A glycine lies exposed partway along a helix, with alanines clustered around it, leaving a stretch of protein surface with almost no side-chain relief. It belongs to the target, a YqgF/RNase H-like domain-containing protein from Candidatus Peregrinibacteria, possibly represented here by just one domain. The binder is a nanobody. All structures and outcomes below come from computer prediction, and none has been measured.

Target sequence: MSSPTVLGFDIGTRHTGVAIAFADSGMAVTKDTIDHTSNEELLASIGALVAQHHVKHCILGLPRLPGGEEGGQAAFVRSIGDKLAQKGMKVSYIDERYTTARNSQYDGNAAAACSILTIYLERTKNLT

Starting nanobody: EVQLVESGGGLVQAGGSLRLSCVASGIIPSDDALAWYRQPPGNERDWVATIAGSITNYADSVKGRFTVSRDNAKNTLYLQMNSLEPEDTATYYCWDAFPDIWGQGTLVTVSS

Predicted structure:
Amino acid sequence: MSSPTVLGFDIGTRHTGVAIAFADSGMAVTKDTIDHTSNEELLASIGALVAQHHVKHCILGLPRLPGGEEGGQAAFVRSIGDKLAQKGMKVSYIDERYTTARNSQYDGNAAAACSILTIYLERTKNLT
Amino acid sequence: EVQLVESGGGLVQAGGSLRLSCVASGIIPSDDALAWYRQPPGNERDWVATIAGSITNYADSVKGRFTVSRDNAKNTLYLQMNSLEPEDTATYYCWDAFPDIWGQGTLVTVSS
């Protein structure tokens, strides 16, 4: 079996950051941000990337409140993840409090998505 | 379970056109991502084009020459291939990203 290509997303209400780790690369690189005005538009854009890169696994950043509980943003992200899972996609979540995108230069959607995917890849490397 | 069947392949001279069809055996939701891939002889399978809802994307090598489209009433995905070149020679596959189903492929041969 070939190593899978994996997509990472920093989902916002209007803008979603995108990163990809190609099979055998082990490194996350940024892709163009998705600009969307509806959930249907976001899901279609994710689907297009999935189809372009033959992706079976999506990693979503989970934006928790400062105290660690999930608020409305996390519920929104989980609703998108649930729809992807209904279609047969493997979906995993990374708590965004562990990402490195903390200032204006590093708060970009793509940088956050890249950090999310990097953390996932480091965790799976340690589990094998 | 949905099955995908490609057709429309054949032998064509360089500069010619072909239209490939991919018919689904069941209903495919209109928001599912569908794609065309191709496998040149002796090479790996390469992405060609994607359609997802109203979004279409193309590999750089085919932009301006190929058009992907979809007829939801007929459960059919199309690939219009114009200005064909010998490097377009490949087996063309359609793919449904959800739930990850491939067609059997249709061979396109472009002669010089």
């Amino acid at each position: 079996m070939s190593s899978p290509t994996v997509l990472g997303f920093d989902i916002g209400t209007r803008h979603t950051g995108v990163a990809i780790a190609f099979a055998d690369s082990g490194m996350a690189v940024t892709k163009d941000t998705i600009d969307h005005t509806s959930n249907e538009e976001l899901l279609a854009s994710i689907g297009a990337l999935v189809a372009q890169h033959h992706v079976k696994h999506c990693i979503l950043g989970l934006p928790r409140l400062p105290g660690g509980e999930e608020g409305g943003q996390a519920a929104f992200v989980r609703s998108i993840g649930d729809k992807l899972a209904q279609k047969g996609m493997k979906v995993s979540y990374i708590d965004e409090r562990y990402t490195t995108a903390r200032n204006s230069q590093y708060d970009g959607n793509a940088a956050a998505a890249c950090s999310i995917l990097t953390i996932y890849l480091e965790r799976t490397k340690n589990l094998t | 379970e949905v099955q995908l069947v490609e057709s429309g392949g054949g032998l064509v001279q360089a500069g010619g056109s072909l239209r490939l069809s991919c018919v689904a055996s069941g209903i495919i939701p209109s928001d599912d991502a569908l794609a065309w891939y191709r496998q040149p002889p002796g090479n790996e399978r390469d992405w060609v084009a994607t359609i997802a809802g109203s979004i279409t994307n193309y590999a750089d090598s085919v932009k301006g020459r190929f058009t992907v489209s979809r007829d939801n009433a007929k459960n059919t995905l199309y690939l219009q291939m114009n200005s064909l070149e010998p490097e377009d020679t490949a087996t063309y596959y359609c793919w449904d990203a959800f739930p990850d189903i491939w067609g059997q492929g249709t061979l396109v041969t472009v002669s010089s």

Numbering runs sequentially along each chain rather than following an antibody scheme. The glycine is target Gly47, and the binder's Ala33 in CDR1 rests on it. From CDR2, Thr50, Ala52 and Ile55 cover the target's Ala44, Ser45, Ala48 and Ala51. Framework Tyr37 hydrogen bonds to the backbone near the helix end, while Trp47 lies against target Gln52. Binder Asp31 and Asp32 form salt bridges with target Lys87, and CDR3 reaches both that lysine and the loop carrying His54 and Lys56. Each mutant is built on the baseline, the best design so far, and compared with it.

The first mutant, p.Ala97Leu/p.Pro99Glu in CDR3, is predicted to bind worse. Ala97 only grazes target Val50 and Pro99 has no lasting contact, yet the mutant cannot be placed reliably on the target. Added bulk, added charge or the loss of proline's rigidity could be responsible.

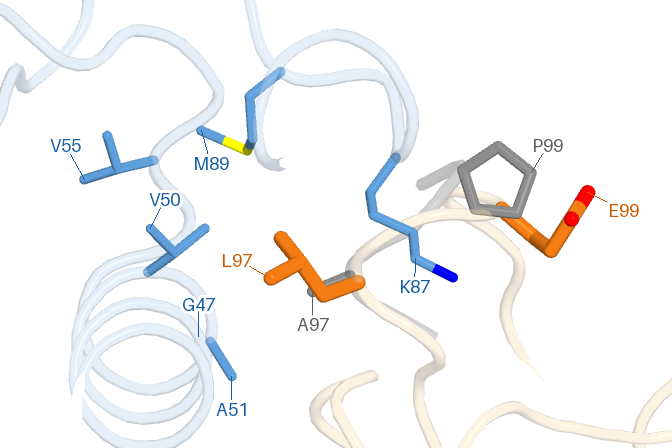
The p.Ala97Leu/p.Pro99Glu replacements near target Val50, Ala51 and Lys87, with old side chains gray, new ones orange and target residues blue. Dashes in these pictures mark polar contacts in a single prediction; only those that persist from model to model count as bonds in the text.

With p.Ile55Met in CDR2, the modelled interface deteriorates. Isoleucine packs against target Ala44 and Ser45, whereas the methionine version has no dependable binding geometry. Both residues are hydrophobic, so the compact, branched shape of isoleucine may matter.

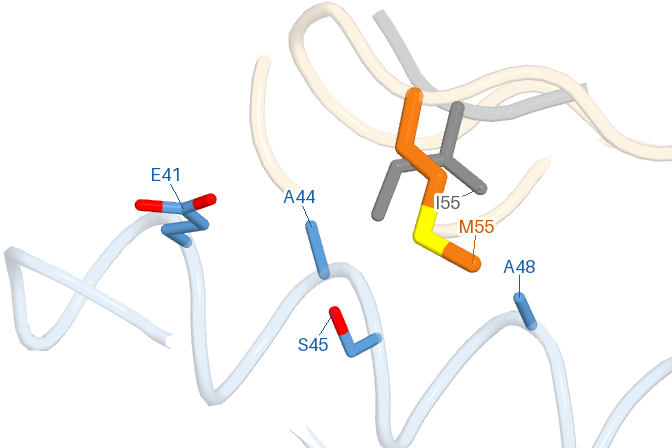
The p.Ile55Met replacement beside target Ala44, Ser45 and Ala48.

Changing CDR1 and CDR2 together, p.Ala33Arg/p.Ile55Phe is predicted to bind worse. Large side chains replace those that sit on target Gly47 and on Ala44 and Ser45, and the placement becomes uncertain. Arginine seems ill suited to such close quarters, but its effect cannot be separated here.

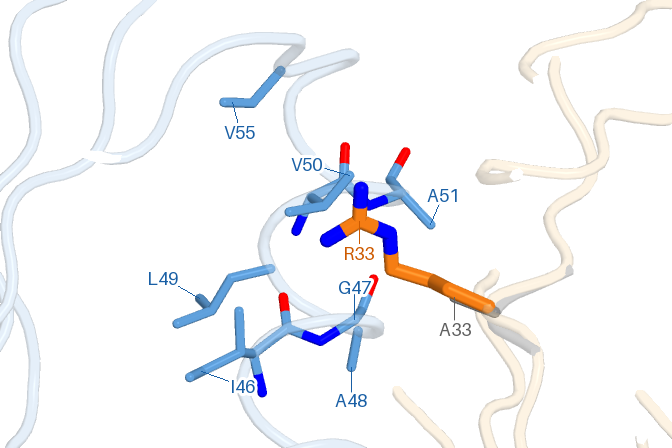
The p.Ala33Arg replacement, overlaid on the earlier pose, near target Gly47, Ala48 and Ala51.

The modelled interface also deteriorates with p.Ile55Phe alone. No convincing complex emerges, so this replacement is enough to unsettle the design without the arginine. A flat ring may be unable to reproduce isoleucine's fit against target Ala44 and Ser45.

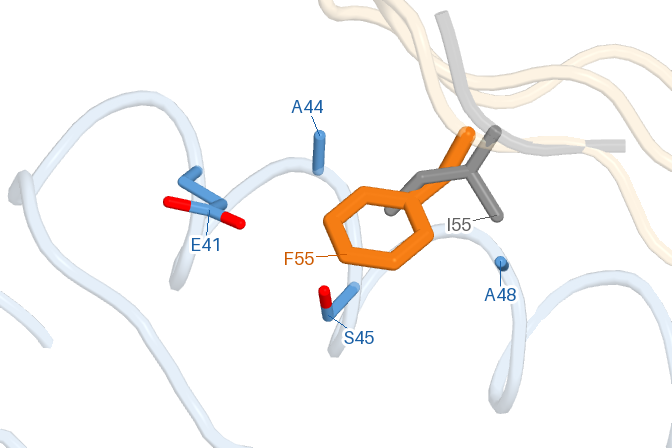
The p.Ile55Phe replacement beside target Glu41, Ala44, Ser45 and Ala48.

Next comes p.Ala33Val/p.Phe98Tyr, in CDR1 and CDR3, which is predicted to bind worse. In the baseline, Ala33 meets target Gly47 and Phe98 lies against Lys87 and Met89. The mutant adds methyl groups to one and a hydroxyl to the other, and its unresolved pose leaves open which is at fault.

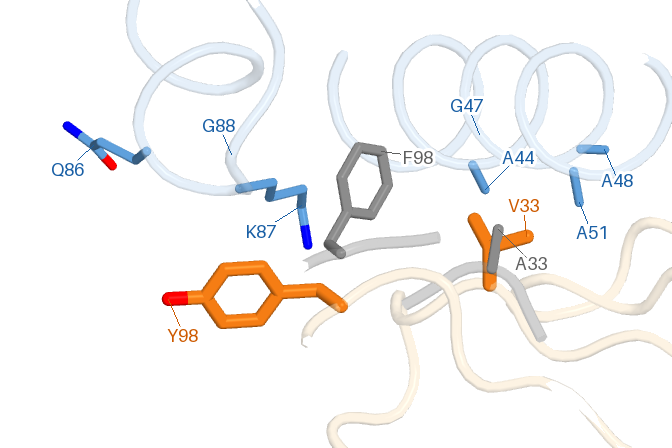
The p.Ala33Val/p.Phe98Tyr replacements near target Gly47, Ala51 and Lys87.

For p.Ala33Leu/p.Asn57Asp, in CDR1 and CDR2, the modelled interface deteriorates. Leucine puts bulk over target Gly47, and aspartate adds charge where Asn57 just brushes Ala48. The docking is again unreliable. Crowding at position 33 is plausible, although each enlargement there has come with a second change.

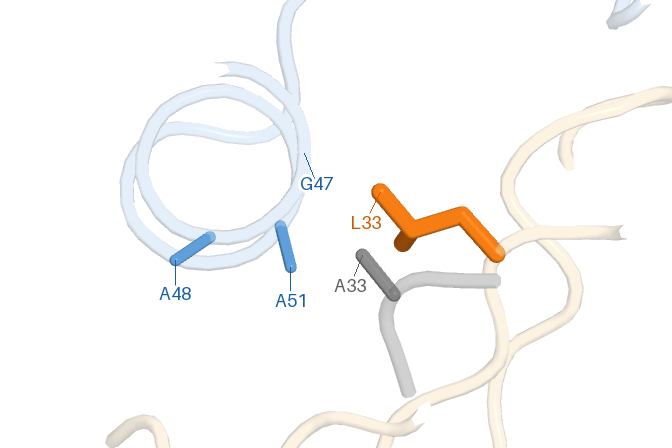
The p.Ala33Leu replacement facing target Gly47, Ala48 and Ala51.

The CDR3 mutant p.Asp100Thr is predicted to bind worse. Asp100 hydrogen bonds to target His54 and forms a salt bridge with Lys56. Neutral threonine cannot supply that charge pairing, which may be why the nanobody no longer settles into a clear position.

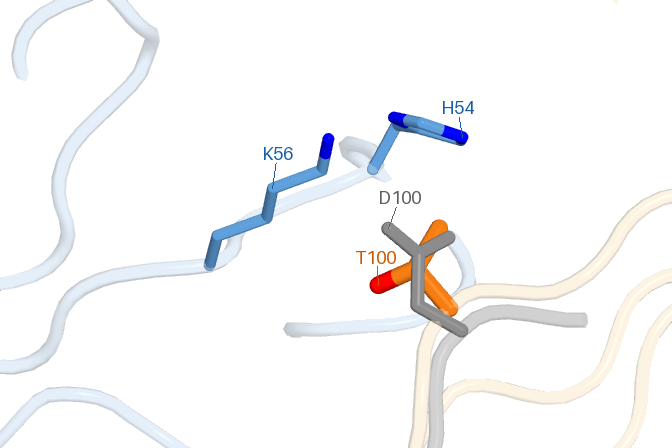
The p.Asp100Thr replacement beside target His54 and Lys56.

With the adjacent CDR2 replacements p.Ala52Ser/p.Gly53Met, the modelled interface improves greatly. Ala52 simply packs on target Ala44 and Ala48; serine keeps the Ala48 contact and hydrogen bonds to the backbone of Ala44. Gly53 has no consistent partner, but methionine reaches target Glu40 and Ala44.

Small target side chains leave the backbone accessible to a short hydrogen-bond donor, and a flexible methionine can lie along the helix beside it. Either replacement or both could supply the gain, and both enter the baseline.

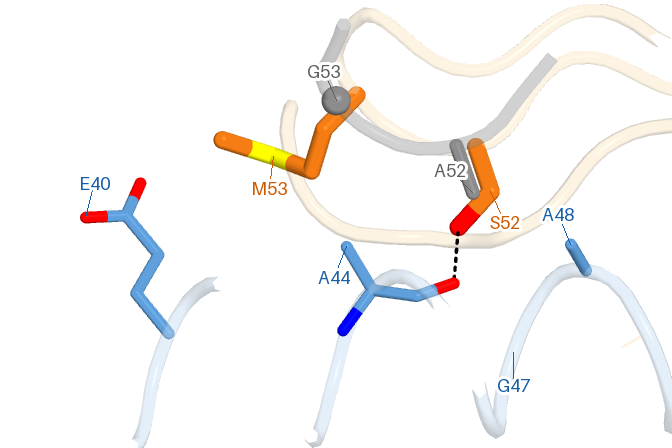
The p.Ala52Ser/p.Gly53Met replacements against target Glu40, Ala44 and Ala48.

On this new baseline, p.Ala33Ser in CDR1 is predicted to bind worse. Serine keeps alanine's packing on target Gly47 and even adds a hydrogen bond to its backbone, so the contacts do not explain the loss. Perhaps burying a hydroxyl here costs more than the bond returns.

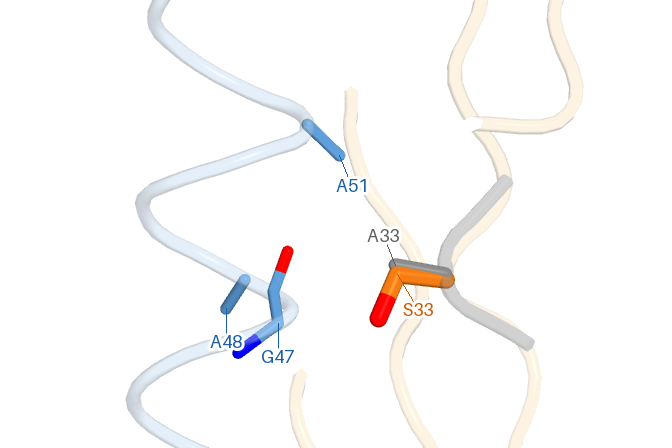
The p.Ala33Ser replacement over target Gly47, Ala48 and Ala51.

The modelled interface deteriorates sharply with p.Ile55Val. One carbon shorter, valine still touches target Ala44 but no longer reaches Ser45. New packing elsewhere, binder Ser52 on target Ala44 and binder Ala97 on target Ala51, does not compensate. Reach appears to matter at this position as well as branching.

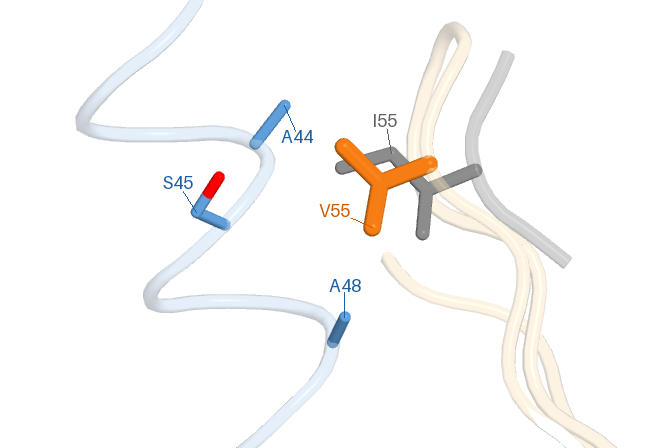
The p.Ile55Val replacement beside target Ala44, Ser45 and Ala48.

At the same CDR2 position, p.Ile55Asp is predicted to bind much worse. A carboxylate replaces the hydrocarbon covering target Ala44 and Ser45, and no trustworthy arrangement results. Neither target residue offers a positive charge to offset stripping water from aspartate.

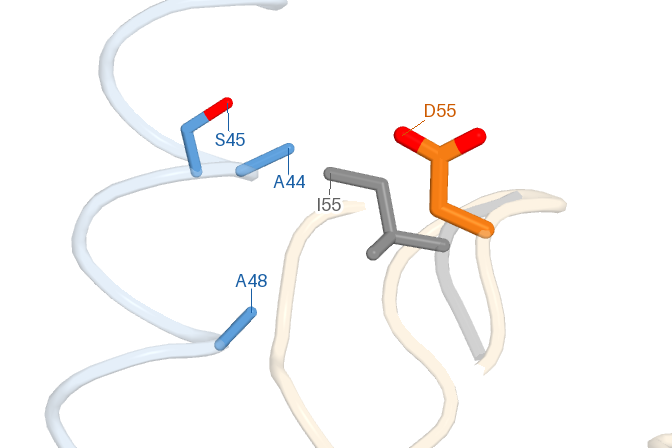
The p.Ile55Asp replacement near target Ala44, Ser45 and Ala48.

In CDR3, p.Phe98Asp makes the modelled interface deteriorate severely. The baseline's ring now contacts target Val50 as well as Lys87 and Met89, while the aspartate mutant has no well-defined pose. An acid near a lysine can look attractive, but the ring probably exploits that lysine's hydrocarbon stem and its nonpolar neighbours.

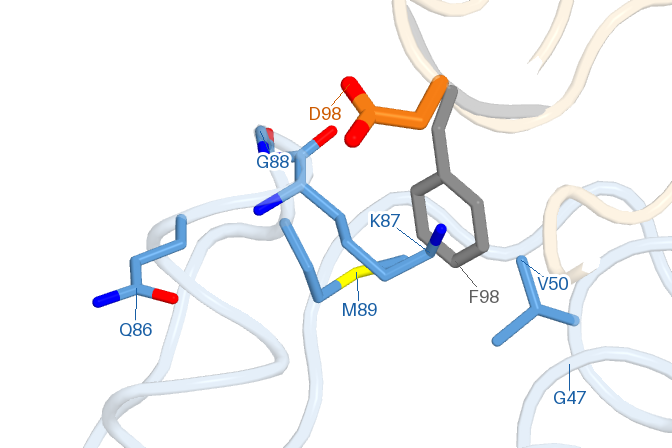
The p.Phe98Asp replacement, superimposed on the earlier pose, near target Val50, Lys87 and Met89.

The mutant p.Phe98Tyr is predicted to bind better and becomes the baseline. Tyrosine retains the packing on target Lys87 and Met89, though the Val50 contact drops out, and binder Ala97 gains contact with target Ala51. No hydrogen bond appears for the hydroxyl, so a subtle reseating of the loop may be the cause. The earlier loss with p.Ala33Val/p.Phe98Tyr now points toward the valine, although CDR2 has also changed since then.

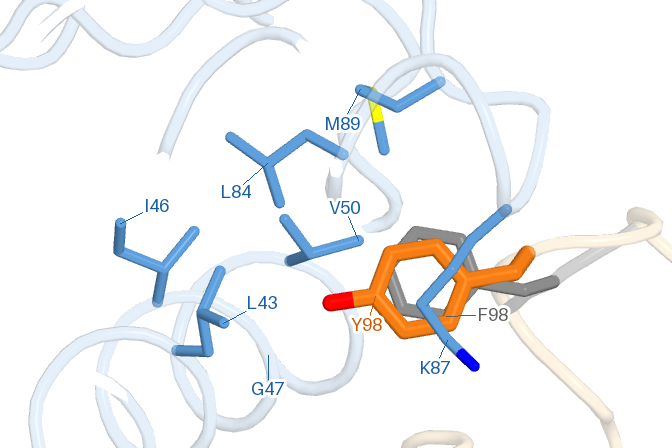
The p.Phe98Tyr replacement among target Gly47, Val50, Lys87 and Met89.

Tried again with Tyr98 present, p.Ile55Asp is still predicted to bind far worse. Isoleucine's packing on target Ala44 and Ser45 is given up, and the complex is poorly determined. The change in CDR3 evidently does not make up for it.

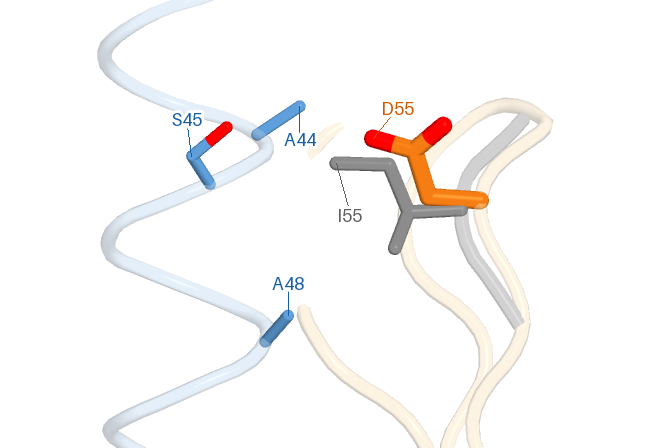
The p.Ile55Asp replacement, mapped onto the earlier pose, beside target Ala44, Ser45 and Ala48.

With p.Ala33Ser/p.Met53His, in CDR1 and CDR2, the modelled interface deteriorates markedly. More polar residues replace the alanine on target Gly47 and the methionine on Ala44, leaving no credible placement. Serine alone caused a smaller loss on an earlier baseline, which suggests, without proving, that histidine adds a penalty.

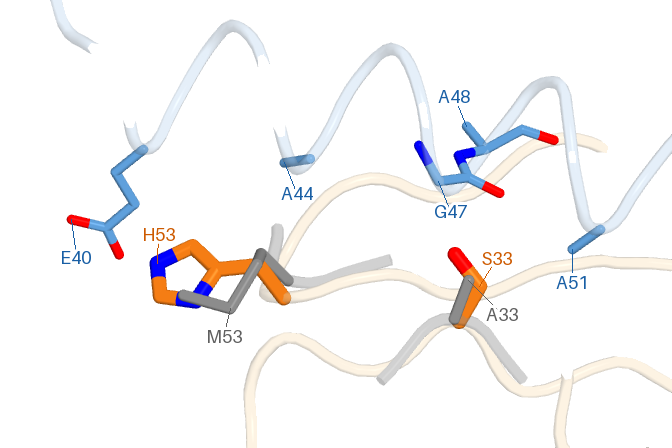
The p.Ala33Ser/p.Met53His replacements, overlaid on the earlier pose, near target Glu40, Ala44 and Gly47.

At the base of CDR3, p.Trp95Met is predicted to bind better, and it is carried forward. Tryptophan touches target Ala51 and His54; methionine keeps only Ala51, and binder Thr50 loses its own contact with that alanine. However, binder Tyr98 now packs on target Gly47 and Val50, and binder Asp100 regains a hydrogen bond to His54 that had lapsed. The slimmer, more flexible side chain may let the rest of CDR3 settle closer.

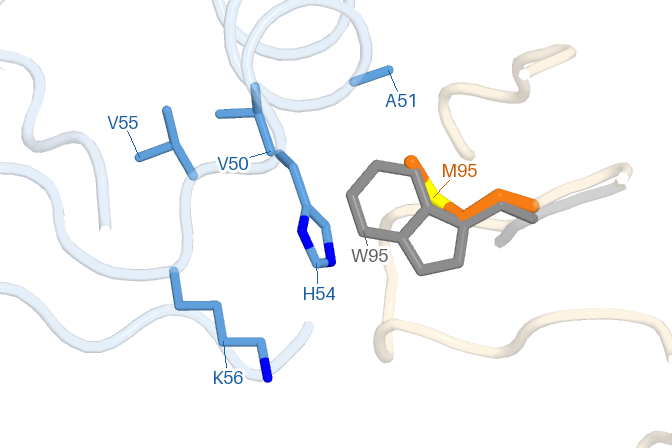
The p.Trp95Met replacement near target Val50, Ala51 and His54.

On the Met95 baseline, the modelled interface deteriorates steeply with p.Ile55Asp. This time the contacts can be read: aspartate leaves target Ala44 and Ser45 and finds no stable partner. Binder Tyr98 also loses target Val50, hinting that this CDR2 position helps seat the whole nanobody.

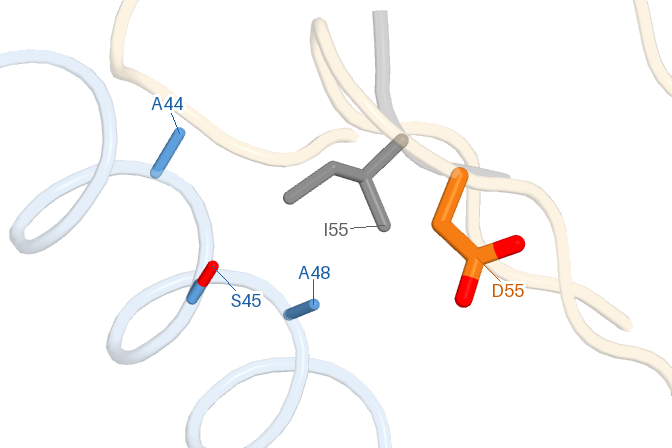
The p.Ile55Asp replacement with target Ala44, Ser45 and Ala48.

One residue along CDR2, p.Thr56Ile leaves predicted binding essentially unchanged, and the baseline keeps threonine. Neither side chain engages the target consistently, so the added hydrophobic surface presumably has nothing to cover.

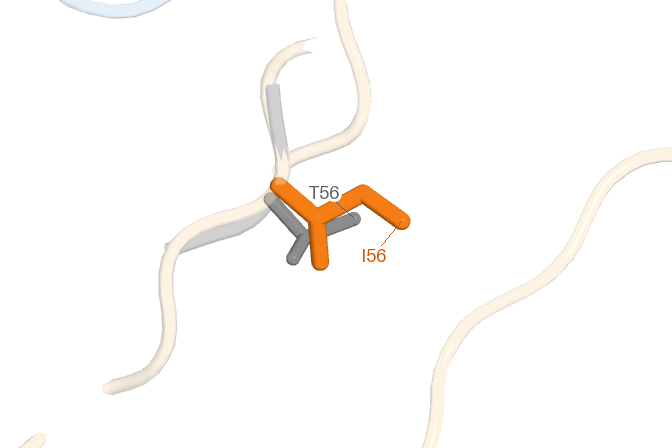
The p.Thr56Ile replacement, with no target residue near enough to be drawn.

Returning to position 55, p.Ile55Phe is predicted to bind much worse. The ring lands on target Ala48, abandoning isoleucine's contacts with Ala44 and Ser45. As with its earlier loss, the likely problem is a shape that does not match this patch.

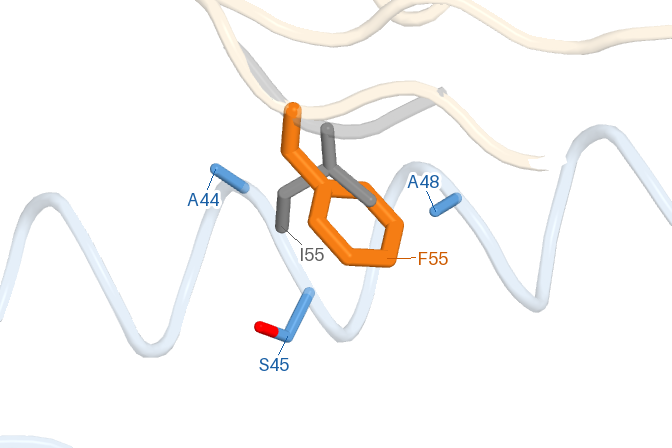
The p.Ile55Phe replacement near target Ala44, Ser45 and Ala48.

The best design overall is therefore p.Ala52Ser/p.Gly53Met/p.Trp95Met/p.Phe98Tyr. Its interface is modelled with confidence, and it is predicted to bind far better than the starting nanobody.

Final nanobody: EVQLVESGGGLVQAGGSLRLSCVASGIIPSDDALAWYRQPPGNERDWVATISMSITNYADSVKGRFTVSRDNAKNTLYLQMNSLEPEDTATYYCMDAYPDIWGQGTLVTVSS

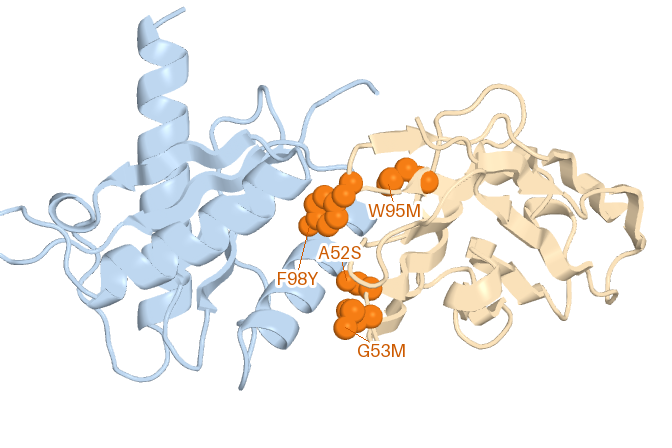
The whole final complex, with the target pale blue, the binder pale orange and the side chains that differ from the start as orange spheres.

Against this target, the predictions favor a close fit along the helix running through Ala44, Gly47, Ala48 and Ala51. On the binder, that means alanine at position 33 over the glycine, and isoleucine at 55 across target Ala44 and Ser45. Serine at 52 and methionine at 53 are favored as a pair, combining a backbone hydrogen bond with packing on target Ala44. In CDR3, the models prefer methionine to tryptophan at 95, an aromatic ring at 98, best as tyrosine, against target Val50, Lys87 and Met89, and aspartate at 100 for target His54 and Lys56. The binder's Asp31, Asp32, Tyr37, Trp47 and Trp102 also contribute contacts in the final model, but were never varied.

The predictions disfavor acids at the packing positions 55 and 98, loss of the charge at 100, and shorter, unbranched or aromatic substitutes for Ile55. They also argue against serine at 33 and, less directly, against anything bulkier there. On this low-relief surface, the modelled interface seems to depend more on how well each side chain fits than on how large it is or how many contacts it makes.